The target is a desulfoferrodoxin ferrous iron-binding domain-containing protein from Alexandrium catenella.

Target sequence: MGELGSSEPPFAEWEAKGVFEASDEGKWAGKSAKHVPVITSSGGGKVSVNVPHVMEPDHYITSIWIKDEAGKVLDHKMLKPEDGAASADFTVAVGATITAFEQCNQHDVWKSGVFSVE

Starting nanobody, numbered sequentially along the chain: EVQLQASGGGLVQAGGSLRLSCAASGRTLSYYNTAWFRQAPGKEREFVTAISDNGDSTSYTDSVKGRFTISRDNAKNTVYLEMNSLKPEDTAVYYCATSDFSGTVDIYSESTWDYWGQGTQVTVSS

Here is the predicted structure of the unmutated complex.
């Protein structure tokens, strides 16, 4: 049970169970292509994070979050299957370096490579 | 709710044919790789065949090559197994299963396949 007044979802708890990536799929052999978040920049600090994954009631991406180089969560989006796409838009400082994360309800947490925001 | 419904089993004489169907609800089969496994009485469940999510790649265990054909119909959200020249040793409960892997994985291992339907009985009499 978390403390009253906590404003952050339990990303650290989810990450403690394992964070996977393109170069280290761990127990999820073959699953990186559909789970690793993809970051694109449209300038002015605007970024879009997309996970190329289905959004089905039993199998979906529950959340997307971004971290700075120090590991601080900068922003996040909680998702539902009804959203239809595993996507989130964020605004961060131009020149920031970020990493995107997502949780699949069935396949743990996956992270992108490091991304420089334009 | 997600369901994979395997159907089309039955009793058939050796040399006969059957078509099994794996119809999905709550899950879009064109996103997933789909396999058929079978389990004969007293034996371990074994790989029979698989079709890739986009339909471009198929694989068959040696004992069914040339006799069985896997296919998919995305409009009906269904994967089929056409079984010809059936033999008594094909007698088993047949299961369909799905997984969203890409690339090279051990498709013969049950642990590669994330979600399993109920089986359908195929009995081939001599």
């Amino acid at each position: 049970m978390g403390e009253l007044g906590s404003s952050e979802p339990p990303f650290a708890e989810w990450e403690a169970k394992g964070v996977f990536e393109a170069s280290d799929e761990g127990k999820w052999a073959g699953k990186s292509a559909k789970h690793v978040p993809v970051i694109t920049s449209s300038g002015g600090g605007k970024v879009s994070v997309n996970v190329p994954h289905v959004m089905e009631p039993d199998h979906y991406i529950t959340s997307i979050w971004i971290k700075d180089e120090a590991g601080k969560v900068l922003d996040h989006k909680m998702l539902k299957p009804e959203d239809g796409a595993a996507s989130a838009d964020f605004t961060v400082a131009v020149g920031a370096t970020i990493t995107a994360f997502e949780q699949c309800n069935q396949h743990d947490v996956w992270k992108s490579g490091v991304f420089s925001v334009e | 709710e997600v369901q994979l419904q395997a159907s089309g089993g039955g009793l058939v004489q050796a040399g006969g044919s059957l078509r099994l169907s794996c119809a999905a609800s709550g899950r879009t089969l064109s996103y997933y790789n789909t396999a058929w496994f079978r389990q004969a009485p007293g034996k371990e469940r074994e790989f029979v065949t698989a079709i890739s999510d986009n339909g471009d790649s198929t694989s068959y265990t040696d004992s069914v090559k040339g006799r069985f054909t896997i296919s998919r119909d995305n409009a009906k959200n269904t994967v089929y197994l056409e079984m010809n020249s059936l033999k008594p040793e094909d007698t088993a409960v047949y299961y369909c299963a799905t997984s969203d892997f890409s690339g090279t994985v051990d498709i013969y291992s049950e642990s590669t396949w994330d979600y399993w339907g109920q089986g359908t009985q195929v009995t081939v009499s001599s």

All structures here are computed models of the nanobody with its target, and the binding outcomes are predictions drawn from them, not measurements.

The first mutant carries Asp114→Glu in the binder's CDR3, where the aspartate forms a salt bridge with target Lys31. Predicted affinity increases, and this mutant becomes the reference. Glutamate keeps the salt bridge and also hydrogen-bonds to and packs against target His107. Its extra methylene probably lets the same negative charge reach a second partner.

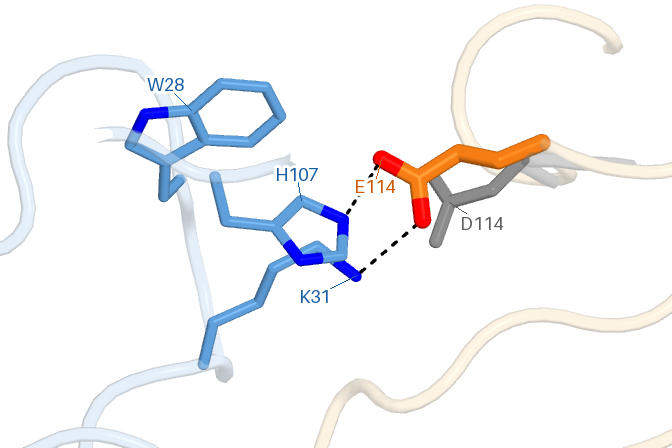
Asp114→Glu near target Trp28, Lys31 and His107, with the old side chain in gray, the new one in orange and target residues in blue. The close-ups each come from a single predicted structure, whose polar contacts are dashed; the text counts only contacts that most of the models share.

In CDR1, Tyr31→Ile replaces a binder residue that packs against target Lys34, His53 and Val54 and makes a backbone hydrogen bond to Lys34. The calculation strongly disfavors it, and no reliable binding arrangement emerges. Isoleucine is hydrophobic, but its short, branched side chain probably cannot cover the surface that a flat ring does.

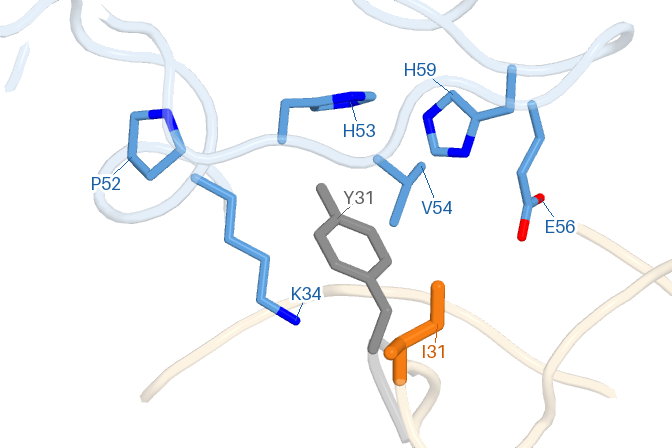
Tyr31→Ile with target Lys34, Pro52, His53, Val54, Glu56 and His59.

The neighboring mutation, Tyr32→Phe, removes only a hydroxyl from a binder side chain that hydrogen-bonds to and packs against target Glu56 and His59. The result is a large predicted loss, with the nanobody's placement left uncertain. Since the ring is retained, the hydroxyl's hydrogen bonds are the likely missing ingredient.

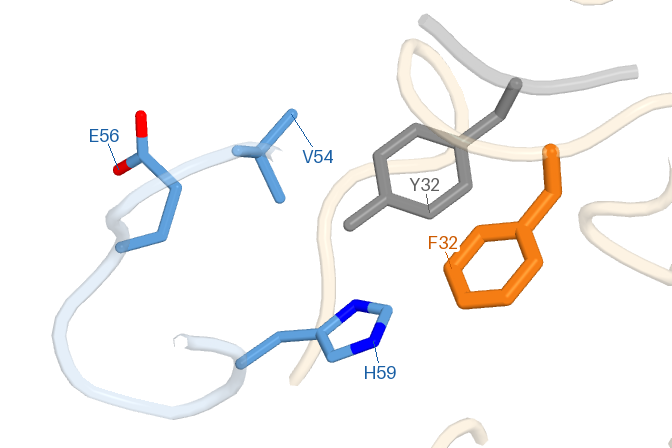
Tyr32→Phe with target Val54, Glu56 and His59.

Glu114→Asn returns to the binder residue that pairs with target Lys31 and contacts His107. Predicted affinity decreases sharply, and the model settles on no dependable complex. Asparagine is both shorter than glutamate and neutral. The similarly sized aspartate of the starting design does form the salt bridge, so the lost charge probably matters beyond the lost reach.

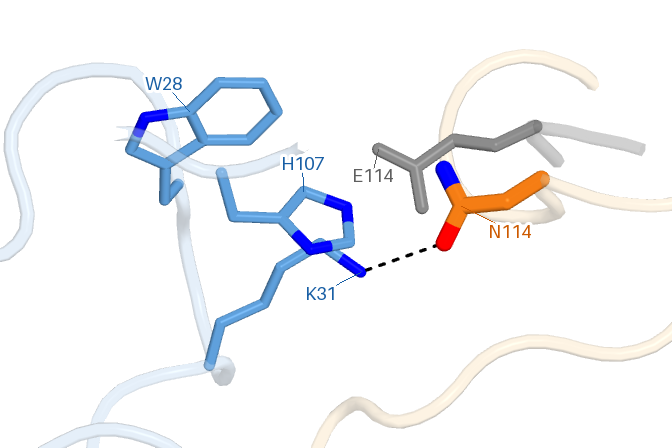
Glu114→Asn with target Trp28, Lys31 and His107.

Tyr31→Arg puts a long, positive side chain where the binder's ring lies against target Lys34, His53 and Val54. This mutant is heavily disfavored by the calculation. Arginine keeps the backbone hydrogen bond to Lys34 and the contact with Val54, but no longer packs on Lys34 or His53. A flexible chain seems a poor substitute for the ring, and its charge may be unwelcome beside a lysine.

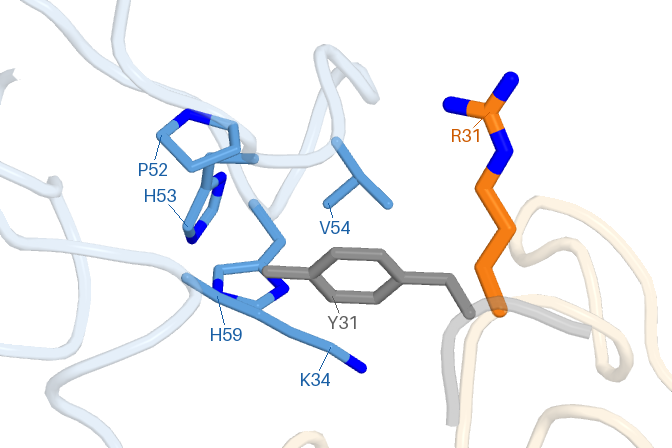
Tyr31→Arg with target Lys34, Pro52, His53, Val54 and His59.

The next mutant combines Tyr31→Pro with Ser99→Asp, changing that same binder ring and a CDR3 serine that hydrogen-bonds to target Lys31. A large predicted loss follows, without a trustworthy model of the complex. Proline removes the aromatic surface and constrains the backbone, which could be explanation enough. Aspartate might in principle pair with the lysine, but its own effect cannot be separated here.

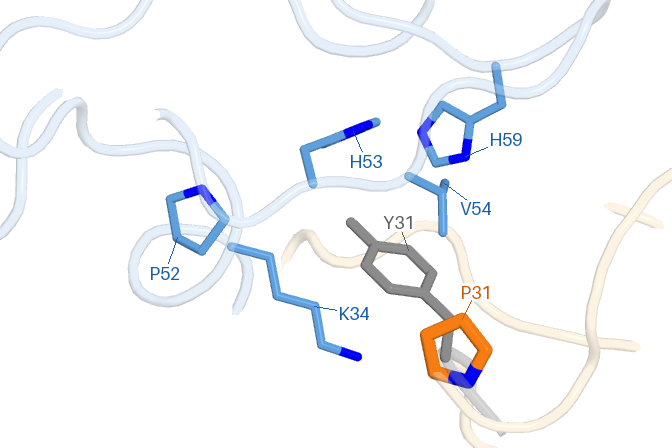
Tyr31→Pro, laid onto the reference's pose, with target Lys34, Pro52, His53, Val54 and His59.

Ser99→Gly and Ser102→Gly both lie in CDR3. Binder Ser99 hydrogen-bonds to target Lys31, while Ser102 makes a backbone-to-backbone hydrogen bond with target Gly30. Together they lower predicted affinity greatly, and the binding geometry becomes uncertain. Glycine can still make backbone hydrogen bonds, but a pair of them may leave the loop too flexible, in addition to removing the serine hydroxyls. Either mutation could be responsible.

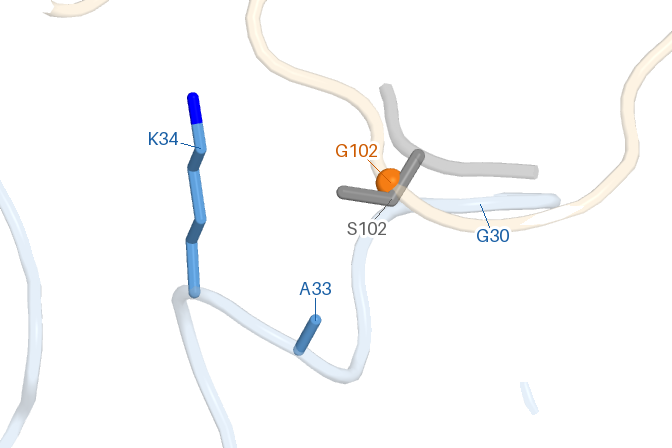
Ser102→Gly with target Gly30, Ala33 and Lys34.

Asp53→His in CDR2 comes with Asp100→Val in CDR3. These binder aspartates form salt bridges with target Lys34 and Lys31, respectively. The calculation strongly disfavors the pair and cannot place the nanobody with confidence. Neither replacement is negative, so both lysines presumably lose a charge partner, though the cost of each loss is unknown.

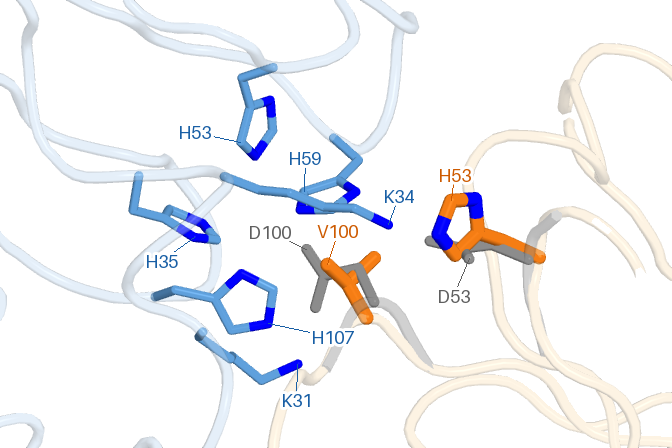
Asp53→His and Asp100→Val, laid onto the reference's pose, with target Lys31, Lys34, His35, His53, His59 and His107.

Another double mutant, Tyr32→Val with Ser99→Pro, alters the binder's hydrogen-bonding partners for target Glu56 and His59 and for target Lys31. Predicted affinity falls steeply, and no convincing complex is found. Valine lacks both the hydroxyl and the ring of tyrosine, and proline may distort CDR3. Because even phenylalanine is disfavored at position 32, this result says little about position 99.

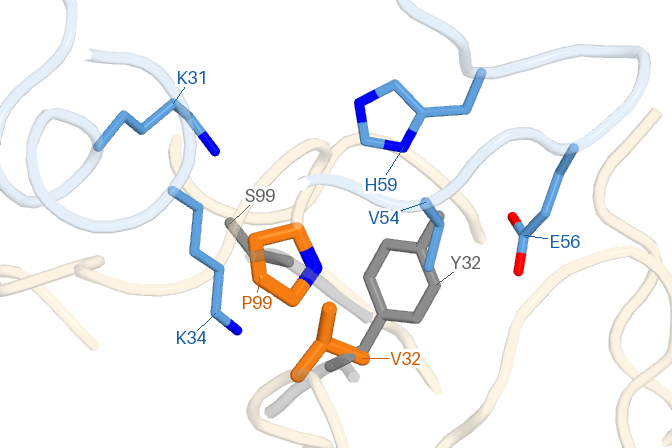
Tyr32→Val and Ser99→Pro, laid onto the reference's pose, with target Lys31, Lys34, Val54, Glu56 and His59.

Tyr32→Arg is paired with Glu114→Gly, replacing the binder tyrosine at target Glu56 and His59 and the glutamate at target Lys31 and His107. The predicted loss is large, and the docking is unreliable. Arginine could in principle pair with Glu56, but it has a different shape from tyrosine, and glycine removes the acidic side chain altogether. Both positions are sensitive on their own, so both changes may contribute.

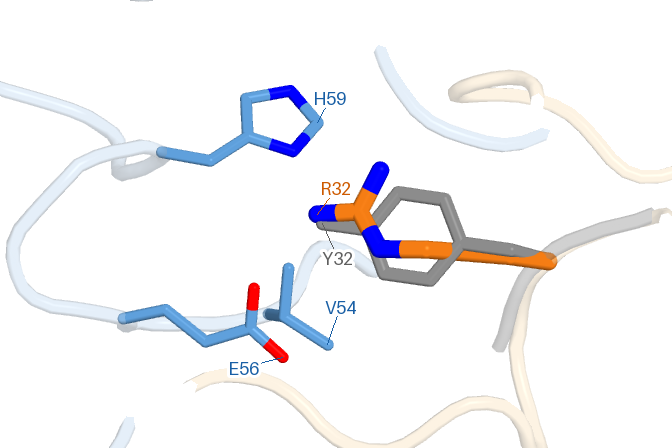
Tyr32→Arg, laid onto the reference's pose, with target Val54, Glu56 and His59.

Asn33→Glu changes a CDR1 residue that has no steady contact with the target. The mutant is favored by the calculation and takes over as the reference, now carrying Glu33 and Glu114. The glutamate makes no steady contact either, so the contacts do not explain the gain. Longer-range attraction to the target's lysines or an effect on loop shape is possible.

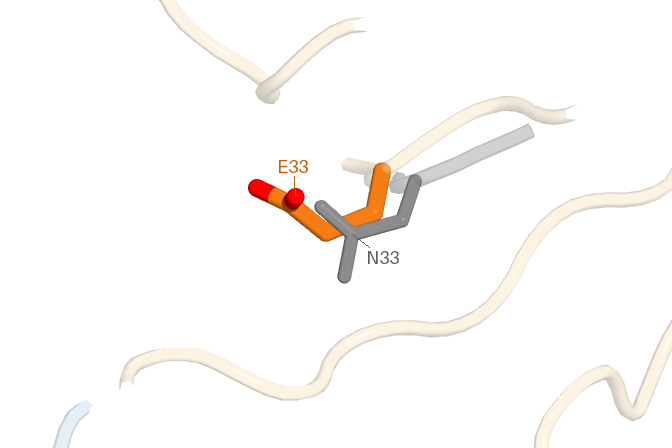
Asn33→Glu, with no target residue close enough to be drawn.

On this background, Tyr32→Phe is combined with Val105→Lys. The binder's tyrosine engages target Glu56 and His59, and its CDR3 valine packs against target Ala29. Predicted affinity decreases markedly, with no well-defined bound arrangement. Tyr32→Phe alone caused a large predicted loss earlier and could account for this one, leaving the effect of lysine at 105 unresolved.

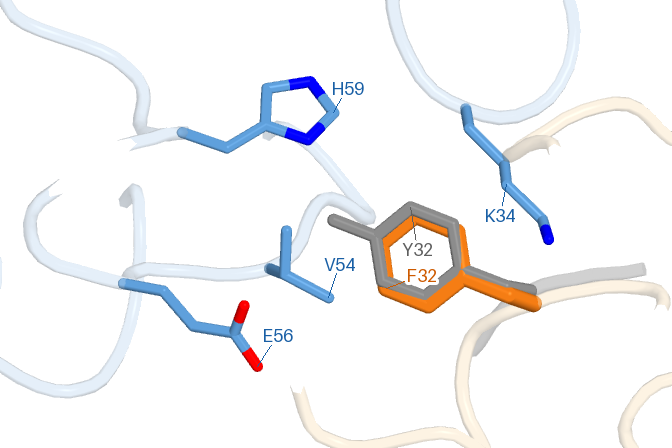
Tyr32→Phe with target Lys34, Val54, Glu56 and His59.

Phe101→Asn exchanges a CDR3 ring that rests on target Gly30 for a small polar group. The calculation disfavors it by a wide margin. Asparagine gains a hydrogen bond to target Lys31, but the packing on Gly30 disappears, as does that of binder Val105 on target Ala29. Glycine leaves the backbone exposed for a ring to lie on, and this fit probably helps seat the rest of the loop. A new hydrogen bond need not repay lost packing.

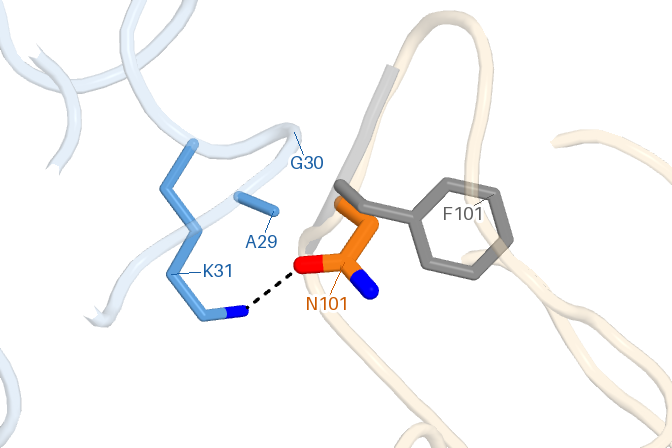
Phe101→Asn with target Ala29, Gly30 and Lys31.

Tyr31→Gln tests a neutral, polar replacement for the binder ring that contacts target Lys34, His53 and Val54. It brings a large predicted loss. Like arginine, glutamine retains the backbone hydrogen bond and the Val54 contact while giving up the packing on Lys34 and His53. Seeing the same pattern without a positive charge points to the missing ring as the shared cause.

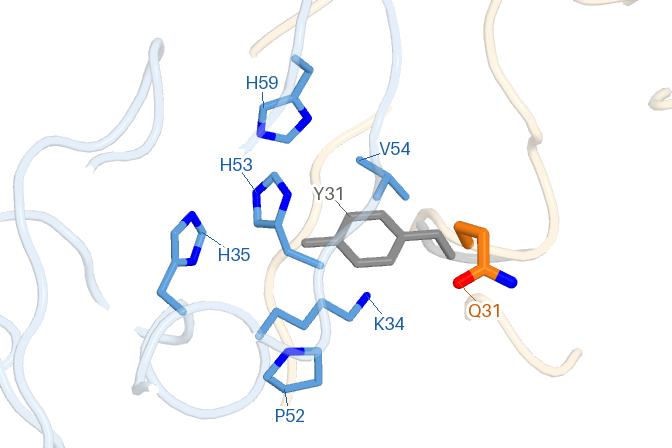
Tyr31→Gln with target Lys34, His35, Pro52, His53, Val54 and His59.

Arg27→Tyr replaces a CDR1 residue that forms salt bridges with target Glu56 and Asp58 and also packs against Glu56. Predicted affinity decreases. The tyrosine only grazes Glu56, and although binder Thr28 gains a hydrogen bond to that residue, binder Tyr32 loses both its hydrogen bond and its packing there. Arginine thus seems to complement the acidic loop while helping to hold Glu56 where Tyr32 can reach it.

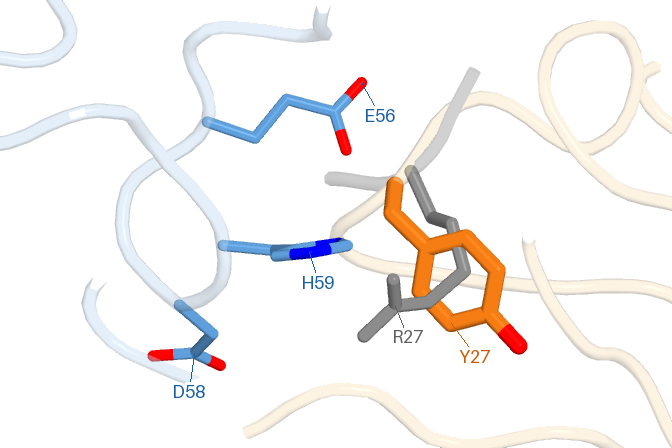
Arg27→Tyr with target Glu56, Asp58 and His59.

Gly26→Lys and Tyr31→Phe arrive together in CDR1. The binder's glycine only brushes target Glu56 and Pro57, while the tyrosine packs against Lys34, His53 and Val54. The pair gives a predicted gain and becomes the reference. Lys26 packs on Pro57, Phe31 preserves the tyrosine's packing and backbone hydrogen bond, and binder Phe101 gains a backbone hydrogen bond to target Lys34. The lysine's charge may also suit the nearby acidic residues. Neither mutation can be credited alone, but the hydroxyl at position 31 appears dispensable.

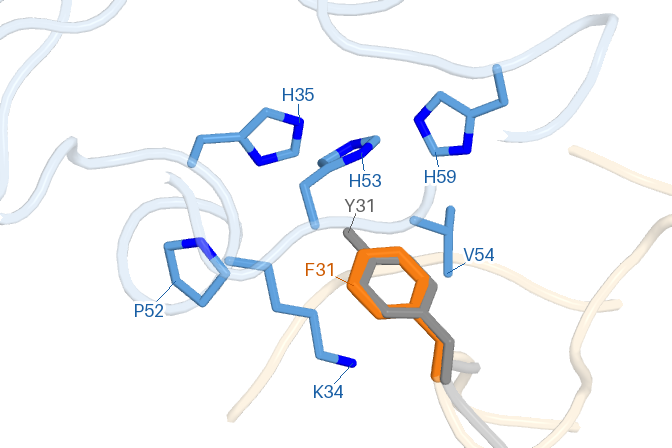
Tyr31→Phe with target Lys34, His35, Pro52, His53, Val54 and His59.

This mutant is the best design overall, carrying Gly26→Lys, Tyr31→Phe, Asn33→Glu and Asp114→Glu. Its predicted affinity is far higher than that of the starting nanobody, and its interface is modeled with confidence.

Final sequence: EVQLQASGGGLVQAGGSLRLSCAASKRTLSFYETAWFRQAPGKEREFVTAISDNGDSTSYTDSVKGRFTISRDNAKNTVYLEMNSLKPEDTAVYYCATSDFSGTVDIYSESTWEYWGQGTQVTVSS

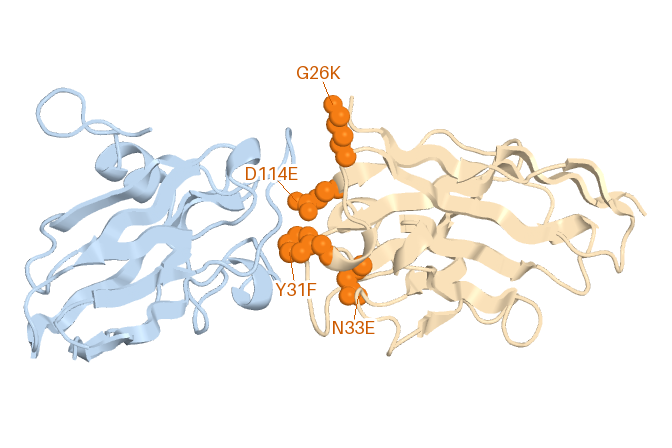
The whole final complex, with the target in pale blue, the binder in pale orange and the side chains that differ from the start as orange spheres.

The predictions favor a binder that matches two oppositely charged parts of this target. Target Lys31 and Lys34 are met by acidic side chains at binder positions 53, 100 and 114. Glutamate is preferred at 114, where it also reaches His107, and in the final model Asp100 also hydrogen-bonds to target His59 and His107. The support for Asp53 and Asp100 comes from changing them together. On the acidic side, target Glu56 and Asp58 are better served by arginine than by tyrosine at binder position 27.

Aromatic side chains carry much of the remaining interface. Binder position 31 calls for a ring, phenylalanine or tyrosine, against target Lys34, His53 and Val54. Position 32 calls for tyrosine, whose hydroxyl appears essential at target Glu56 and His59, and position 101 favors phenylalanine over target Gly30. Glu33 is worth keeping although its role is unexplained, as is Lys26, which was tested only alongside Phe31. Binder Ser99, Ser102 and Val105 make contacts but were changed only in disfavored pairs, so retaining them is the cautious choice.

The calculations argue against neutralizing the salt bridges, trading the rings for aliphatic or polar side chains, and removing the hydroxyl of Tyr32. Every mutant that introduces glycine or proline at a contact position is also disfavored, though always with a second mutation present.